# Swapping side chains on a minibinder for a formaldehyde-activating enzyme

The target is the glutathione-dependent formaldehyde-activating enzyme from Gammaproteobacteria.

Target sequence: MNESISGQCHCGSIQWTATLPHKRALNCHCNMCRSLSGADYSSWIVIPSEQFSIMFGHEYVTEYQATESFSKSFCKKCGSTVNCINDDKFPNHIYITKGNVSTHFNIPAEIQVFTKFKADWVEVDKNIPIFN

Starting binder: GQSKEELEEQLELMLEELQEEKEEYQKELKEIEEKYEKKAEGADDDQEKRKALLESEDAEQFLVWRLIDFYDAYREFQRAAQ

Structure prediction before any mutation:
Amino acid sequence: MNESISGQCHCGSIQWTATLPHKRALNCHCNMCRSLSGADYSSWIVIPSEQFSIMFGHEYVTEYQATESFSKSFCKKCGSTVNCINDDKFPNHIYITKGNVSTHFNIPAEIQVFTKFKADWVEVDKNIPIFN
Amino acid sequence: GQSKEELEEQLELMLEELQEEKEEYQKELKEIEEKYEKKAEGADDDQEKRKALLESEDAEQFLVWRLIDFYDAYREFQRAAQ
């Protein structure tokens, strides 16, 4: 039996599920991720696209194309990120923000990328592999 | 099937490929960084500097994801061979 995780936007209008196993769990400190989220870094669970489903509220999903290949889907009612895709660089996968998962789970970051652009006040776990 | 010696040979070849990819990654990264430095030196304002930074990051992402894919493939083969 495959485990699953579930989540929703802040207002609850969009609800989604994803089945495990995930492909990667990573923290990204690049300037794009920091800008798109408004947070010190983005914490992602990356899932094959066929394992991700929006169960309710598809009509509230709005998309912003940040680069030619990277897009962010968010709730038009509350602004919460739902998922991102990166078709050119990593097709057929969905990026889920870990903060929106509402079911209990324990999937810590497995890799860290672009820590050379991290915020000065952020400390990173040196035991987690870094790819810059 | 394959013998133990054949599997160990394949693991060694994959490790050699990973090291070659790391070396190529470093060379390409240096080229991208030099390009960005030149674009930033020629930029007229902060908006142009930011655009150059984001373009550099986008180019670096291709290198980083490619290296991670090799790392994952090596790890998966290593686990299967045990």

All structures here are predicted, and every verdict on binding is computed from them rather than measured.

## E to M at position 57, Q to Y at 61, D to W at 69

What happens when three polar residues on the binder's second helix turn more hydrophobic?

Result: The mutant comes out far behind the starting design in the prediction.

Originally, E57 hydrogen-bonds to the target's N31 side chain and the backbone of N31 and M32. Q61 rests against target K89 and F114, and D69 forms a salt bridge with R24. The mutant cannot be placed reliably on the target. Methionine cannot replace those hydrogen bonds, a plausible cause, though any of the swaps could contribute.

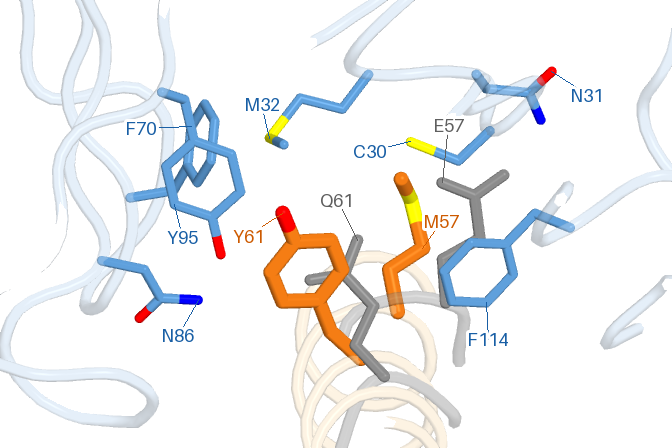
E to M at 57 and Q to Y at 61 near target N31, M32 and F114, with old side chains gray, new ones orange and target residues blue. Dashes in these pictures mark polar contacts in a single prediction; a bond that most other predictions lack is treated as absent in the text.

## Q to S at position 61, V to L at 64, L to W at 67

How does the second helix fare with one smaller side chain and two larger ones?

Result: It ranks higher, and this mutant becomes the incumbent, the design to beat.

S61 keeps target F114 but leaves K89. L64 holds V113, F114 and F131 while letting go of N132, and W67 meets F131 as leucine did. Elsewhere, binder W65 gains target F90 and I111, and binder L54 gains M32. Better nonpolar packing may outweigh the loss of a salt bridge and a hydrogen bond.

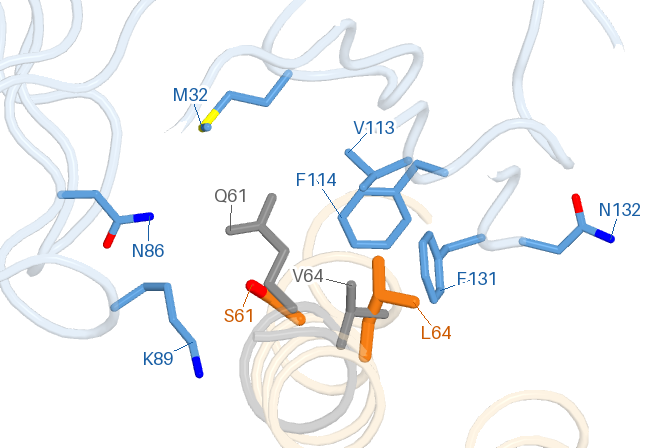
V to L at 64 and Q to S at 61, with target K89, V113, F114 and F131.

## E to K at position 57, R to M at 66

What comes of reversing one charge on the second helix and removing another?

Result: The prediction puts this mutant far behind, with no dependable binding position.

Binder R66 has no lasting target contact to lose, so suspicion falls on position 57. Glutamate can accept hydrogen bonds from the backbone NH groups of target N31 and M32, whereas lysine's charged tip only donates them.

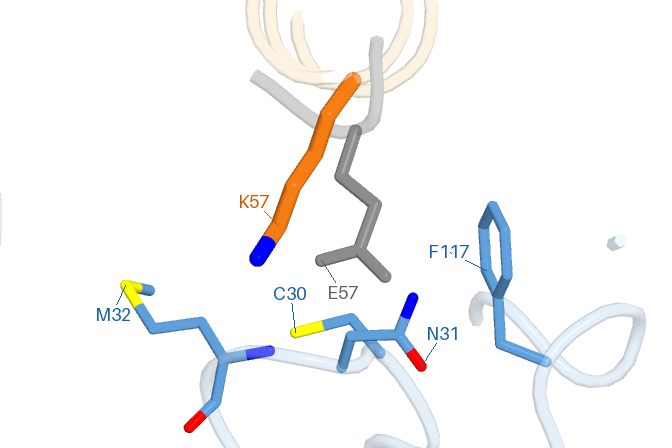
E to K at 57 beside target C30, N31, M32 and F117.

## R to F at position 50, E to L at 60, D to I at 72

How do three hydrophobic residues compare with three charged ones along the second helix?

Result: They come out ahead in the prediction, and all three enter the incumbent.

F50 trades a hydrogen bond to target S35 for packing against N31 and S35. L60 gives up a salt bridge with K116 and meets F117, while I72 lies against R24 where aspartate paired with its charge. Exposed salt bridges compete with water, so covering surface may be worth more here, though no single swap can take the credit.

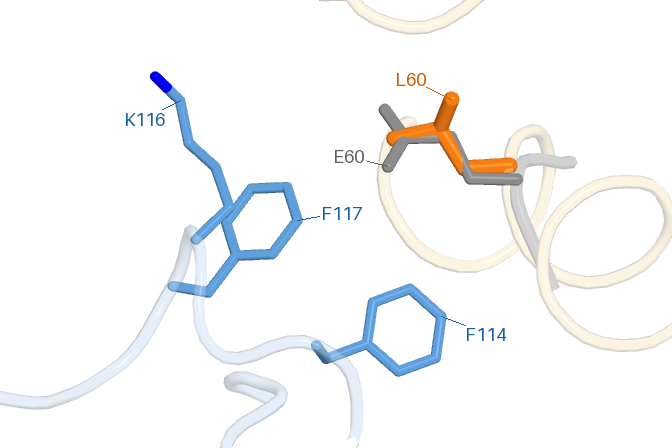
E to L at 60 with target F114, K116 and F117.

## Y to H at position 25, E to Q at 57, W to E at 65

What if an aromatic residue changes on each helix while position 57 turns neutral?

Result: The mutant ranks far lower than the incumbent.

Binder Y25 packs against target N132 and hydrogen-bonds to its backbone, but H25 only grazes it. Q57 keeps most of glutamate's contacts, losing the bond to the M32 backbone. E65 gains a salt bridge with R24 and touches K89, but abandons L26 and I111. The new charge pair apparently cannot cover these combined losses.

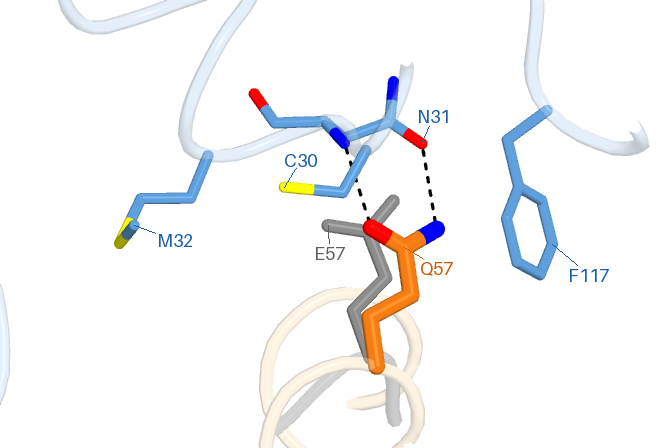
E to Q at 57 beside target C30, N31, M32 and F117.

## E to V at position 31, I to V at 68

What does placing a valine on each helix do?

Result: This pair ranks higher, and both swaps are carried forward.

Binder position 31 makes no regular target contact before or after. I68 touches target I111, V113 and F131, while V68 keeps only F131. Binder L64 shifts from F131 to V113, and W65 leaves I111. The contacts offer no clear explanation for the gain.

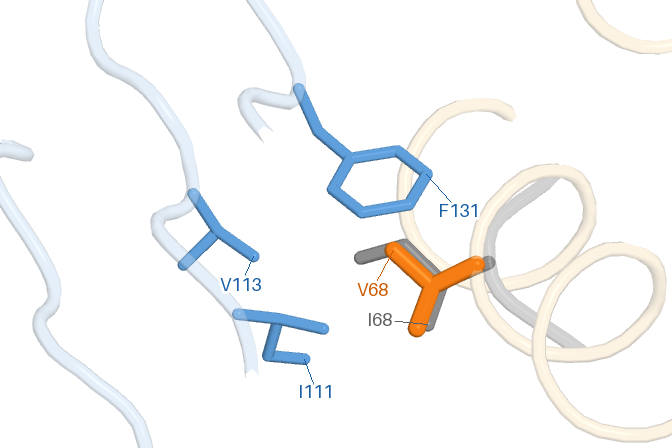
I to V at 68 with target I111, V113 and F131.

## F to V at position 50, L to R at 53, D to E at 69

How does the second helix respond to a smaller residue, a new charge and a longer acid?

Result: The mutant lands far behind in the prediction.

V50 loses phenylalanine's contact with target S35. Binder L53 touches both N31 and F117, but R53 retains only N31. Neither acid at 69 has a steady partner, so lost packing at 50 and 53 seems the likelier cause.

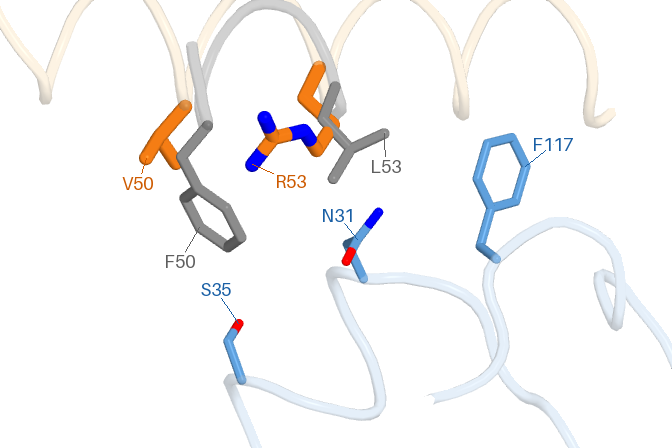
L to R at 53 and F to V at 50, with target N31, S35 and F117.

## Q to E at position 26, L to E at 60, S to A at 61

What follows from adding a glutamate to each helix, along with an alanine on the second?

Result: The design ranks much lower.

Binder position 26 stays clear of the target. A61 packs against target K89 and F114, where serine just brushes F114. E60 recovers its K116 salt bridge but loses F117, and binder L29 leaves K116. This fits the idea that nonpolar contact at 60 is worth more than the charge pair.

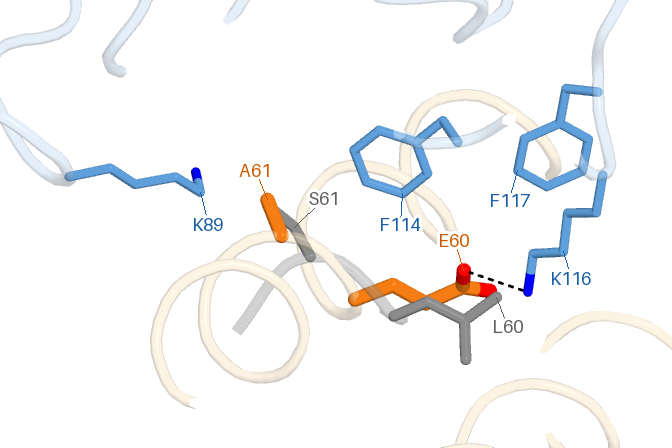
L to E at 60 and S to A at 61, with target K89, F114, K116 and F117.

## F to P at position 50, L to I at 53

How do proline and isoleucine fare early in the second helix?

Result: They come out well behind in the prediction, by a large margin.

P50 loses target S35, while I53 loses F117 and hardly reaches N31. Binder L54 also comes away from N31 and M32. Proline lacks the backbone NH that helices rely on, so local distortion may compound the lost packing.

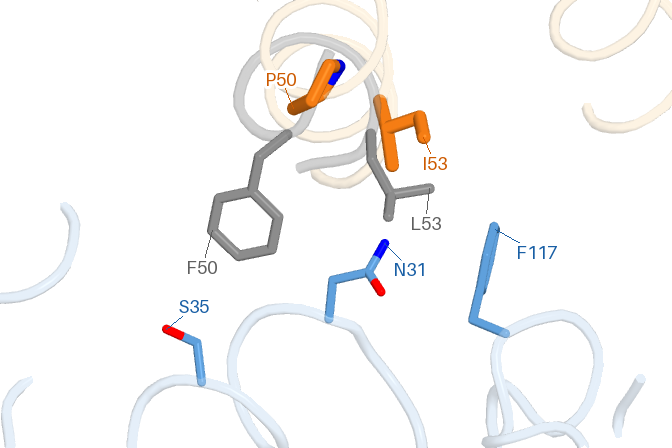
L to I at 53 and F to P at 50, with target N31, S35 and F117.

## L to I at position 53, F to M at 62, V to F at 68

What happens when three hydrophobic residues on the second helix change shape?

Result: This mutant ranks far below the incumbent.

I53 keeps target N31 but again misses F117, and binder L60 loses F117 too. M62 gains a contact with K89, while F68 meets R24 and I111 instead of F131. The new contacts apparently cannot replace those with the target's two phenylalanines.

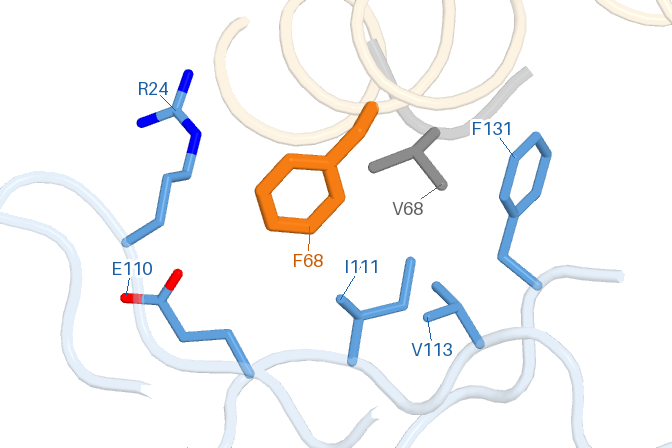
V to F at 68 with target R24, I111, V113 and F131.

## L to V at position 53, F to P at 62, W to M at 67

What if three side chains on the second helix shrink, one of them to proline?

Result: In the prediction, the mutant falls far behind.

V53 still touches target N31 and F117, and position 62 has no stable contact either way. M67 only skims F131, which tryptophan packs against. That loss may matter, as may a mid-helix proline, which can do harm without touching the target.

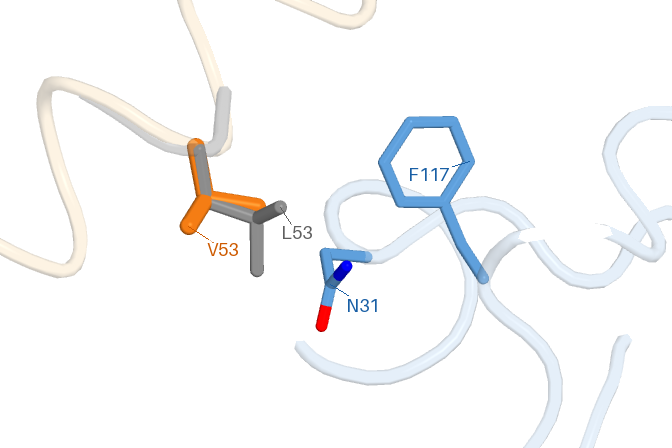
L to V at 53 with target N31 and F117.

## E to F at position 33, E to K at 57, D to E at 69

How does the binder respond to changing three acidic residues across both helices?

Result: It ranks far lower, and the model finds no convincing complex.

The swaps remove binder E33's salt bridge with target K116 and E57's hydrogen bonds to N31 and M32; D69 has no steady contact to lose. Both mutants carrying K57 lose their placement, which points to that swap without isolating it.

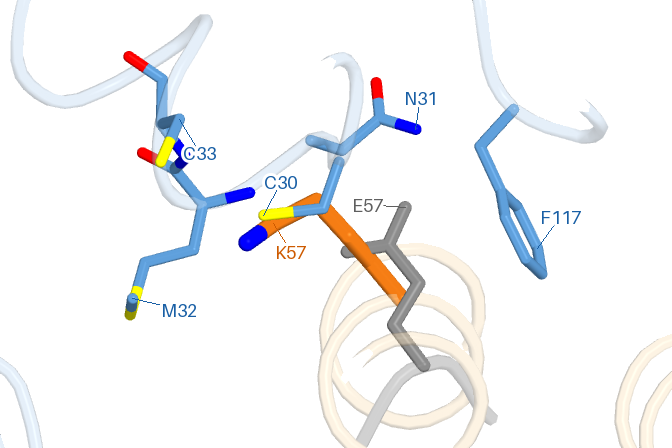
E to K at 57, with the mutant laid onto the incumbent's pose, beside target C30, N31, M32 and F117.

## Y to A at position 25, E to T at 33, L to F at 54

What comes of trimming two residues on the first helix and enlarging one on the second?

Result: The mutant comes out far behind in the prediction, with its position on the target uncertain.

In the incumbent, Y25 holds target N132, E33 pairs with K116, and L54 sits against N31 and M32. Alanine and threonine probably give up the first two contacts, and phenylalanine may crowd the third site.

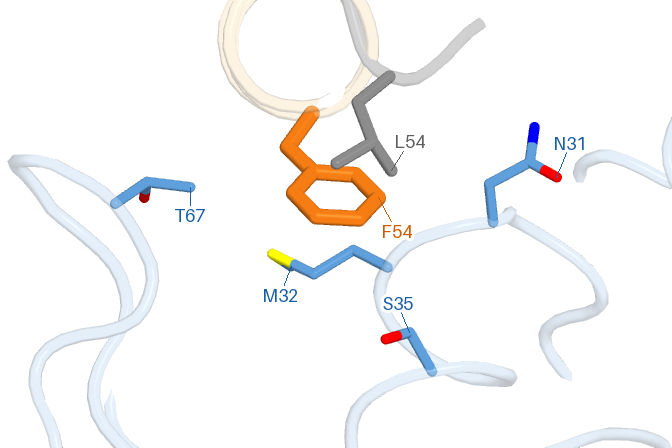
L to F at 54 with target N31, M32, S35 and T67.

## S to L at position 61, W to Y at 65, V to N at 68

How do swaps on three successive turns of the second helix play out?

Result: They rank far lower, leaving no trustworthy pose.

Binder W65 spans target L26, K89, F90 and V113, a patch that tyrosine may cover less well. Asparagine puts a polar group where V68 meets F131, and leucine adds bulk where S61 only brushes F114. Any of these could be responsible.

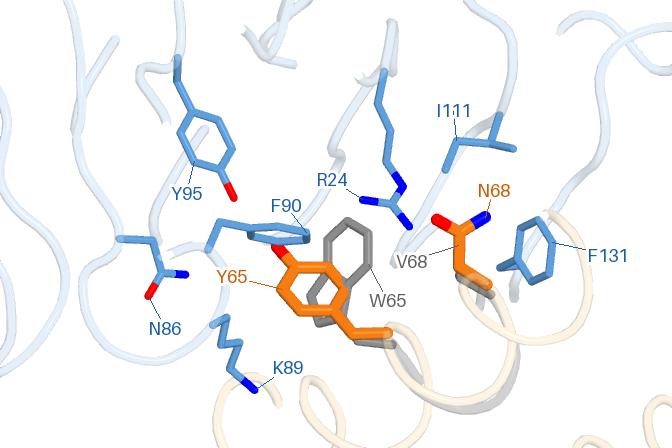
W to Y at 65 and V to N at 68, with the mutant laid onto the incumbent's pose, near target K89, F90, I111 and F131.

## L to T at position 53, L to E at 60, E to A at 76

What if two leucines on the second helix turn polar while a later glutamate becomes alanine?

Result: The prediction places this mutant far behind the incumbent.

T53 keeps only target N31, and E60 takes up F114 and a K116 salt bridge, so both leucine contacts with F117 disappear. Binder position 76 remains away from the interface. Again, recovering the salt bridge seems a poor trade for covering F117.

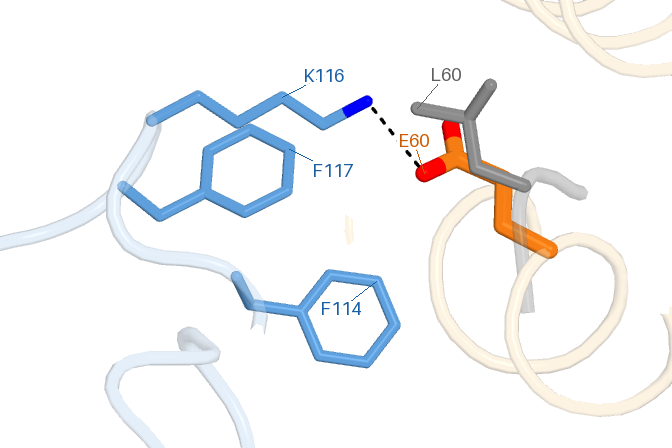
L to E at 60 with target F114, K116 and F117.

## L to V at position 53, S to A at 61, Y to W at 71

How does the second helix fare with two smaller side chains and a larger ring?

Result: It ranks lower, and the incumbent stays.

W71 adds target I111 to tyrosine's contacts with P129 and F131. A61 only lightly touches K89 and F114, and V53 loses F117. The larger ring may be useful, but it does not lift this combination.

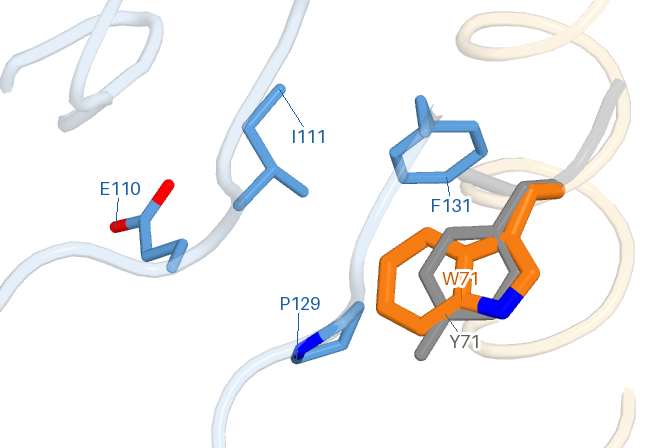
Y to W at 71 with target E110, I111, P129 and F131.

## What this target wants from a binder

The best design overall is the incumbent formed by E to V at position 31 and I to V at 68. It also carries F50, L60, S61, L64, W67 and I72, ranks far higher than the start, and has a confidently predicted interface.

Best binder: GQSKEELEEQLELMLEELQEEKEEYQKELKVIEEKYEKKAEGADDDQEKFKALLESEDALSFLLWRWVDFYIAYREFQRAAQ

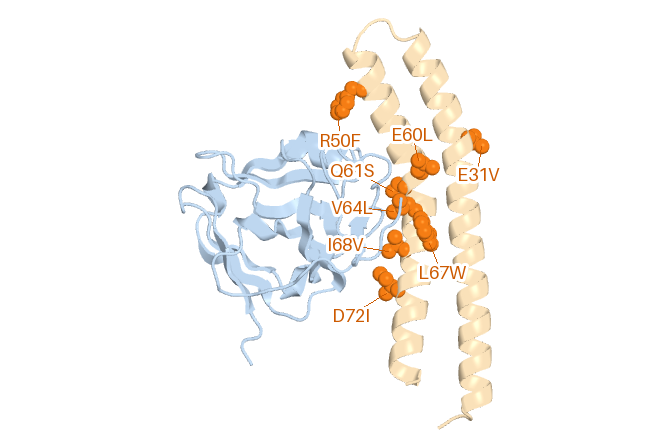
The final complex, with the target pale blue, the binder pale orange and side chains that differ from the start as orange spheres.

The predictions favor a mostly hydrophobic second helix around one polar anchor, E57, which hydrogen-bonds to target N31 and M32. Every mutant replacing it ranks far lower. Nearby, they favor phenylalanine at 50 against target S35, leucine at 54 against N31 and M32, and leucines at 53 and 60 against F117.

Further along, the favored binder keeps a small serine at 61, L64 against target V113 and F114, and a broad W65 over L26, K89, F90 and V113. Binder W67, a compact V68 and Y71 gather around target F131, while I72 lies against R24. On the first helix, Y25 holds target N132, and L29 and E33 meet K116.

Since the swaps come in groups, each preference is an inference. The predictions argue against replacing E57 or L53, shrinking the aromatics at 25, 50, 65 and 67, putting proline in the second helix, and trading nonpolar packing at 60 or 65 for a salt bridge.